How can an antibody grip a surface where greasy and charged side chains lie side by side? This site on a bacterial ThiS family protein has an edge strand, a helix and loops, with leucines and isoleucines among acids and arginines. Covering the hydrocarbon is favorable, but polar groups that lose their water need new partners.

Target: MRINLKSNYLLLGSINIDSIDLDVAEITLKELVRIISNRSTTSASLEYLNSDGTKLQPVFEVHVNGRILDLCENGVDTVLRDRDTVDFYLEPPYGG

Starting antibody Fv: VH: QVQLKESGPDLVQPSQTLSLTCTVSGFSLTDYLVHWVRQPPGKGLEWVGTLWYDGDTSYNSALKSRLSISRDTSKNQVFLKLSSLETEDTAMYYCTRDLINGSSILGLHYWGQGTSVTVSS VL: DIQMTQTTSSLSASLGDRVTFSCRASQDIGGRLNWYQQKPDGTVKLLIFYRNIKPSGVPSRFSGSGSGTDYSLTIANLEQEDFATYFCQQTYNAEGTFGSGTKLEIK

All structures and outcomes here are computed, not measured. Numbering is sequential along each chain. Binder residues are marked VH or VL, and unmarked residues are the target's. Each mutant is built from and compared with the reference, the best design so far.

Problem: VH S103 hydrogen-bonds to the L12 backbone, and VL I53 rests against E31. What does VH S103→M/VL I53→T do?

Solution: It is predicted to weaken binding greatly, and no reliable complex emerges. Methionine lacks a hydroxyl and threonine offers less hydrocarbon, but their effects cannot be separated.

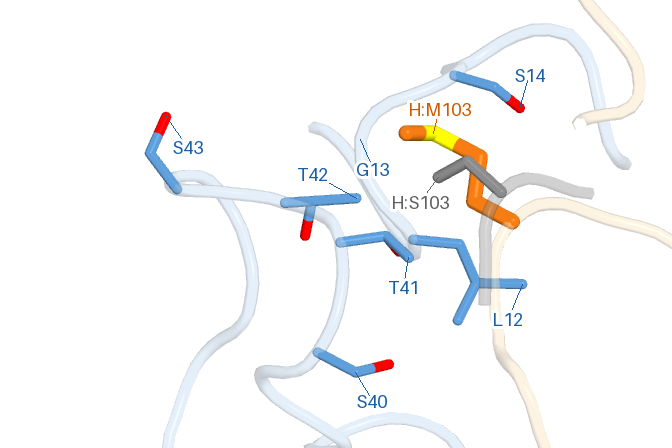
VH S103→M near L12 and S40 to S43, with the old side chain gray, the new one orange and target residues blue. Only one of the repeated predictions is pictured each time, with dashes for its possible hydrogen bonds; the text counts only contacts that most of the models share.

Problem: VL R32 hydrogen-bonds to the S37 backbone, and framework residue VL F49 lies against V24. How does VL R32→K/F49→M fare?

Solution: It ranks far worse, with its placement uncertain. Losing the flat ring over V24 may matter, though the lysine could also be responsible.

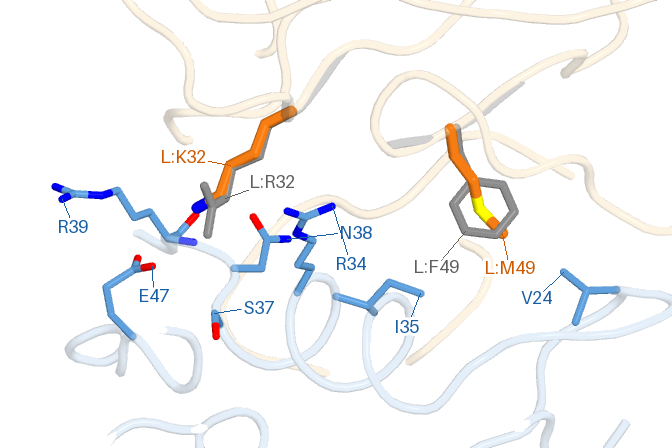
VL R32→K/F49→M overlaid on the reference pose near V24, S37 and N38.

Problem: VH Y32 grazes D21, VH L106 covers I35, and VL A94 has no lasting contact. What follows from VH Y32→N/VH L106→V/VL A94→G?

Solution: The mutant is a poorer predicted binder and cannot be placed reliably. Valine may be too short to reach I35, although no mutant tests it alone.

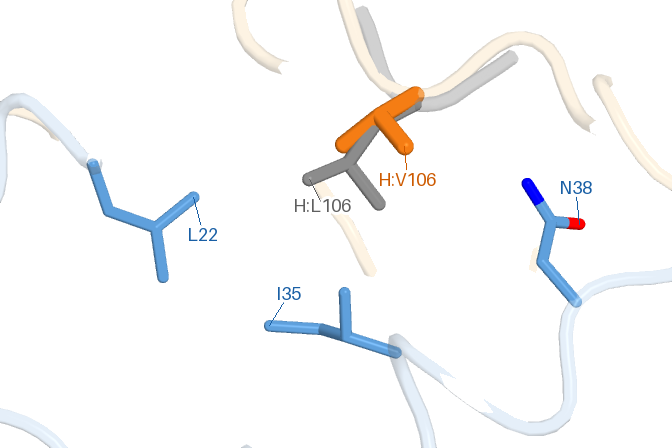
VH L106→V overlaid on the reference pose near L22, I35 and N38.

Problem: Neither VH G102 nor VL G31 touches the target consistently. What is the effect of VH G102→L/VL G31→D?

Solution: The pair is predicted to be beneficial and becomes the reference. The pose shifts, with the leucine nestling against L12, I17 and I20 and the aspartate just reaching R34. Burying hydrocarbon and bringing an acid toward arginine could both help.

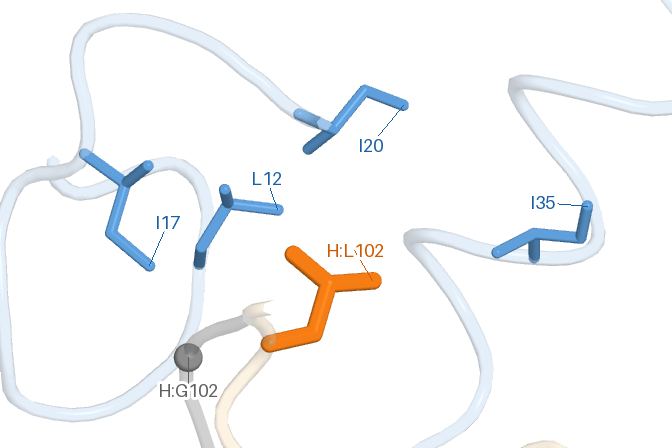
VH G102→L with L12, I17, I20 and I35.

Problem: VH Y32 grazes D21, VH L99 contacts L22, and VH H109 hydrogen-bonds to D23. How does VH Y32→R/L99→V/H109→S compare?

Solution: Predicted binding is stronger, and all three mutations are kept. VH R32 lies against D21 and forms a salt bridge with D23, as VH R97 now does too. VH V99 and VH N101 make backbone-to-backbone hydrogen bonds with D23 and D21 respectively, while VH S109 preserves its bond to D23. Better pairing with this acidic edge probably outweighs the contacts lost by VH W52 and VL S56.

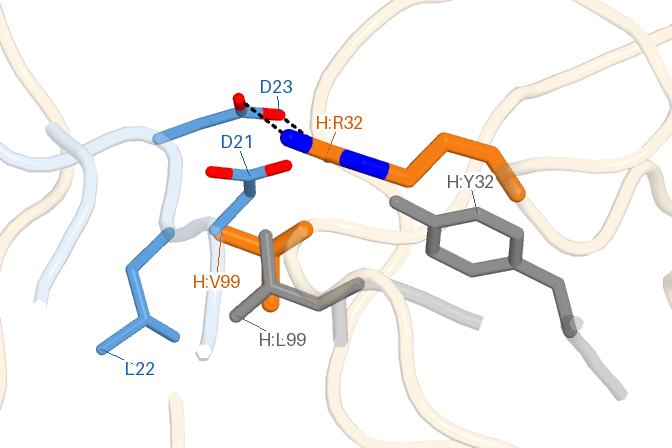
VH Y32→R/L99→V with D21, L22 and D23.

Problem: VH R97 and VH Y110 both meet D23, the first through a salt bridge, while VH L102 contacts L12, I17, I20 and R39. What about VH R97→K/L102→I/Y110→N?

Solution: The set is predicted to be neutral, so the reference stays. Lysine keeps the bridge, isoleucine retains only L12 and R39, and asparagine skims D23. New contacts with L22 from VH V99 and VL F49 may offset the losses.

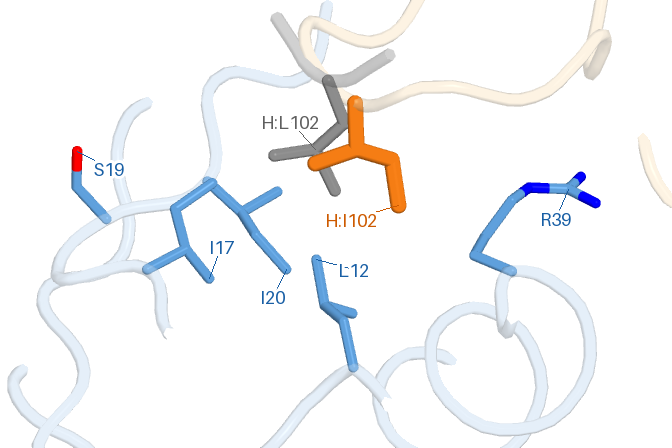
VH L102→I with L12, I17, I20 and R39.

Problem: VH R97 bridges to D23, and VH V99 and VL S56 both pair with its backbone. What does VH R97→L/VH V99→F/VL S56→G do?

Solution: It is predicted to be strongly deleterious, leaving no dependable pose. Lost charge, added bulk and a more flexible backbone could each disturb the arrangement around D23.

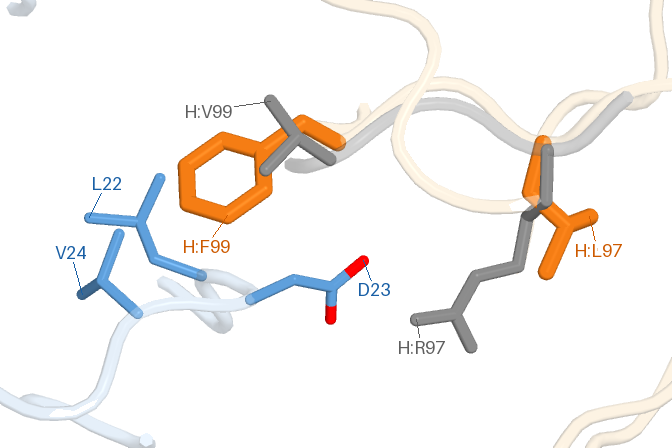
VH R97→L/V99→F overlaid on the reference pose near L22, D23 and V24.

Problem: VH D98 brushes D23, VH S104 hydrogen-bonds to R39, and VL R51 sits near the like-charged R34. How does VH D98→E/VH S104→G/VL R51→K rank?

Solution: It ranks about level and is not adopted. Glutamate and lysine only brush D23 and R34 respectively. Glycine and the neighboring VH S103 bond to R39 through their backbones, perhaps replacing the lost hydroxyl.

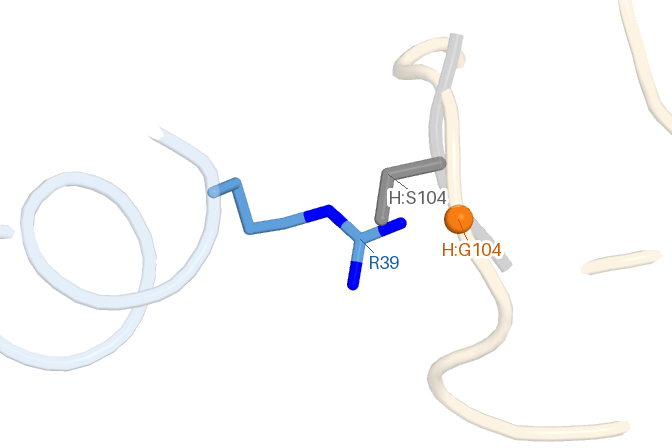
VH S104→G beside R39.

Problem: VL R32 leans on N38, VL F49 covers V24, and VL P55 skims D23 and V24. What follows from VL R32→L/F49→Y/P55→A?

Solution: Predicted binding is much weaker. Leucine still meets N38, tyrosine adds a bond to the D23 backbone, and alanine stays peripheral. Elsewhere, however, VH R32 leaves D21, and the bonds from VH S104 to R39 and VL S56 to A25 disappear. A subtly disturbed fit may be the cause.

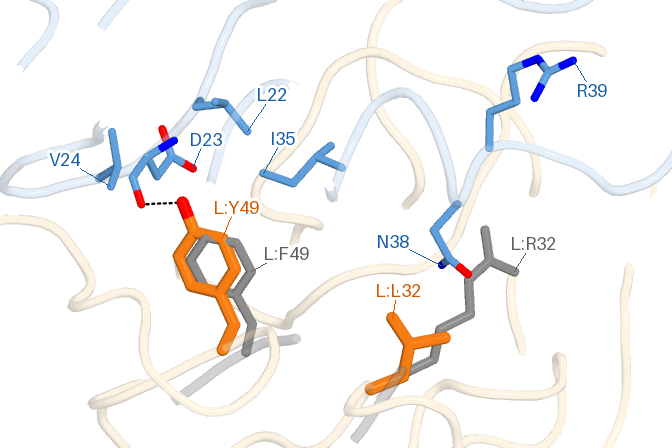
VL R32→L/F49→Y with D23, V24, N38 and R39.

Problem: VH I100 covers I20 and L22, VH N101 hydrogen-bonds with D21, and VL S56 bonds to the D23 and A25 backbones. What is the effect of VH I100→S/VH N101→R/VL S56→N?

Solution: This is a far poorer predicted binder. Serine and arginine make only glancing contact with the strand, while asparagine keeps the D23 bond but loses the one to A25. The strand probably needs both nonpolar cover and close polar pairing.

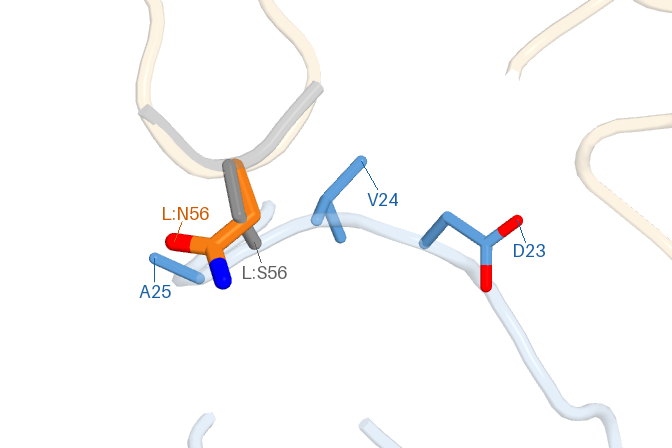
VL S56→N with D23, V24 and A25.

Problem: VH S103 now only grazes R39. What does VH S103→N do?

Solution: It is predicted to strengthen binding and joins the reference. This single mutation earns the credit, but its faint contact with I15 does not explain the gain.

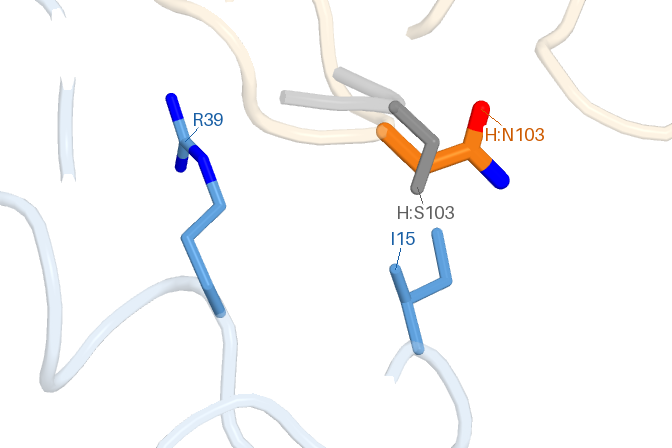
VH S103→N with I15 and R39.

Problem: VL G30 and VL N52 have no lasting contacts, while VL R32 rests on N38, close to positive R39. How does VL G30→D/R32→Q/N52→S fare?

Solution: It ranks better and is carried forward. Aspartate forms a salt bridge with R34, against which VL D31 also settles. Glutamine keeps the N38 contact and hydrogen-bonds to R39, and serine brushes E31. A less positive CDR-L1 plausibly suits this basic helix, though the mutant containing VL R32→L suggests that removing charge is no guarantee.

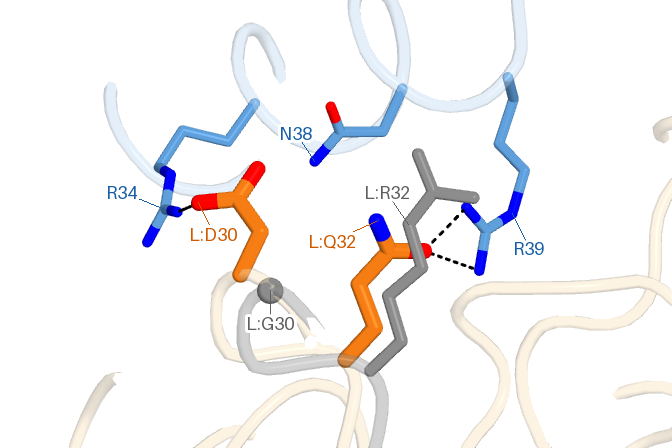
VL G30→D/R32→Q with R34, N38 and R39.

Problem: VH V99 pairs with the D23 backbone, and VL D30 bridges to R34. What about VH V99→Y/VL D30→W?

Solution: The pair is predicted to be highly deleterious, and the complex is no longer well defined. As with VH V99→F, a ring may crowd the backbone pairing, but tryptophan also removes a salt bridge.

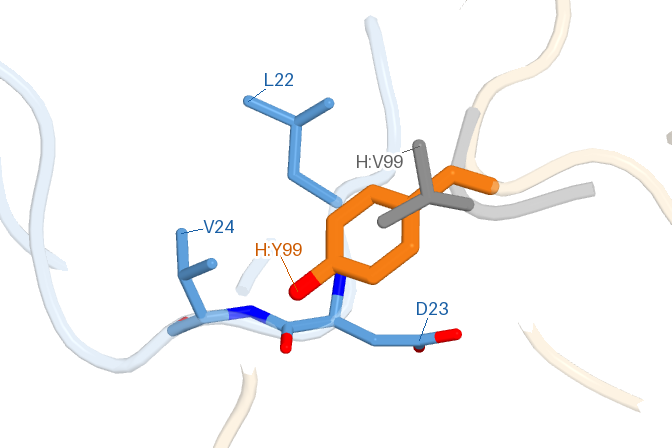
VH V99→Y with L22, D23 and V24.

Problem: VH S109 hydrogen-bonds to D23, and VL D30 pairs with R34. How does VH S109→T/VL D30→P compare?

Solution: Predicted binding is weaker. Threonine keeps the bond, but proline hardly reaches R34, and VL D31, VL Q32 and VH L102 lose packing against R34, N38 and L12 respectively. Proline may distort CDR-L1, although threonine could contribute.

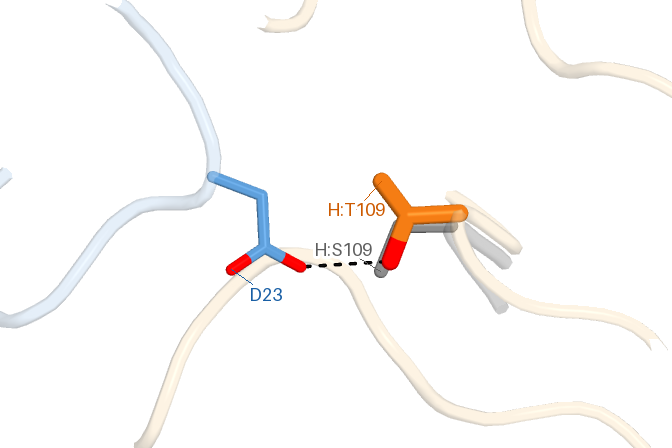
VH S109→T beside D23.

Problem: VH R32 bridges to D23, whose backbone bonds with VH V99 and VL S56. What follows from VH R32→K/VH V99→W/VL S56→R?

Solution: The mutant ranks much worse, and its docking is uncertain. Lysine preserves the charge, so crowding by tryptophan or arginine is the likelier cause.

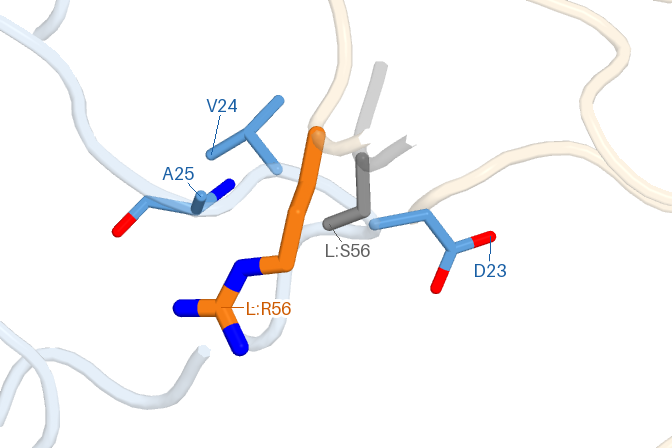
VL S56→R overlaid on the reference pose near D23, V24 and A25.

Problem: VL D30 bridges to R34, while VL Q32 contacts N38 and bonds to R39. What does VL D30→N/Q32→N do?

Solution: Predicted binding is essentially unchanged, and the reference stands. The bridge is lost, but VL N32 hydrogen-bonds to both N38 and R39. The bridge therefore seems dispensable when other polar contacts are available.

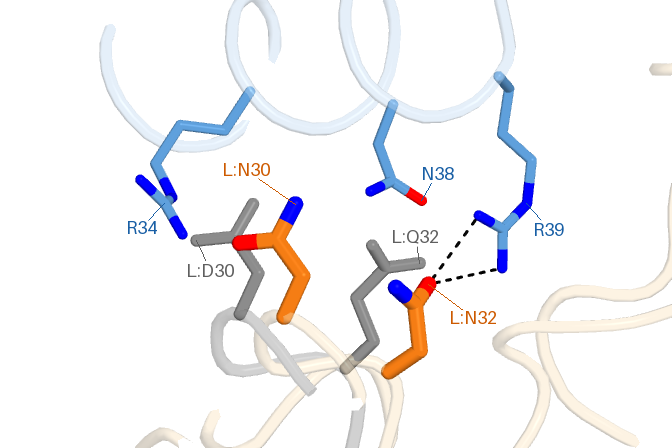
VL D30→N/Q32→N with R34, N38 and R39.

Problem: VH I100 covers I20 and L22, and VH S109 bonds to D23. What is the effect of VH I100→K/S109→E?

Solution: It is predicted to weaken binding sharply, with no trustworthy pose. Lysine would bring charge to a greasy patch and glutamate would face another acid, so either could be costly.

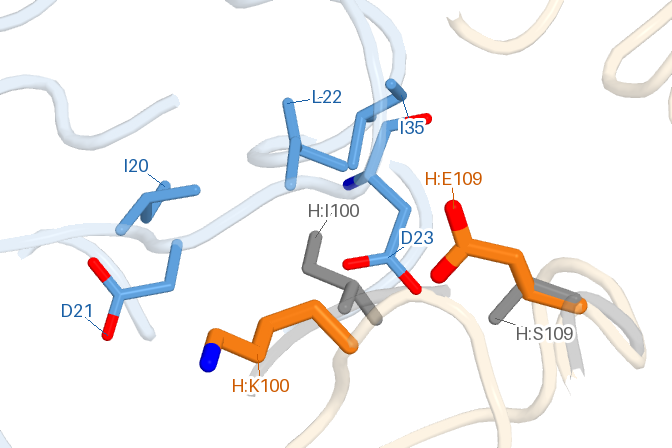
VH I100→K/S109→E overlaid on the reference pose near I20, L22 and D23.

The best design carries VH Y32→R/L99→V/G102→L/S103→N/H109→S and VL G30→D/G31→D/R32→Q/N52→S. It ranks far better than the start, and its interface is predicted with confidence.

Final design: VH: QVQLKESGPDLVQPSQTLSLTCTVSGFSLTDRLVHWVRQPPGKGLEWVGTLWYDGDTSYNSALKSRLSISRDTSKNQVFLKLSSLETEDTAMYYCTRDVINLNSILGLSYWGQGTSVTVSS VL: DIQMTQTTSSLSASLGDRVTFSCRASQDIDDQLNWYQQKPDGTVKLLIFYRSIKPSGVPSRFSGSGSGTDYSLTIANLEQEDFATYFCQQTYNAEGTFGSGTKLEIK

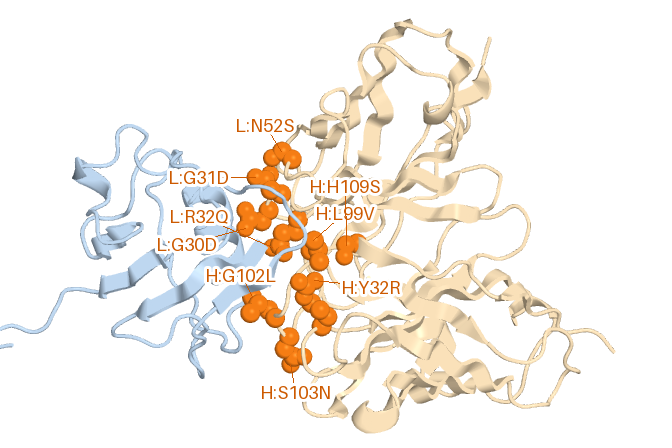
The whole final complex, with the target pale blue, the binder pale orange and side chains that differ from the start as orange spheres.

Most mutations were tested in groups, so preferences at single positions are inferences. Along the acidic edge, the predictions favor positive side chains at VH 32 and VH 97 and a small hydroxyl at VH 109, all facing D23. Backbone hydrogen bonds from VH V99, VH N101 and VL S56 align this stretch.

Over the greasy patches, they favor aliphatic residues at VH 100, VH 102 and VH 106, covering I20, L22, L12 and I35, with VL F49 on L22 and V24 and VL I53 on I27 and E31. Along the basic helix, they favor acids or amides at VL 30, an acid at VL 31 and an amide at VL 32, with VL Y50 meeting R34 and N38. Asparagine is preferred at VH 103, for unclear reasons.

The predictions argue against aromatic rings at VH 99, polar replacements for VH I100, an acid at VH 109, proline or tryptophan at VL 30, and replacing VL F49 or VL S56.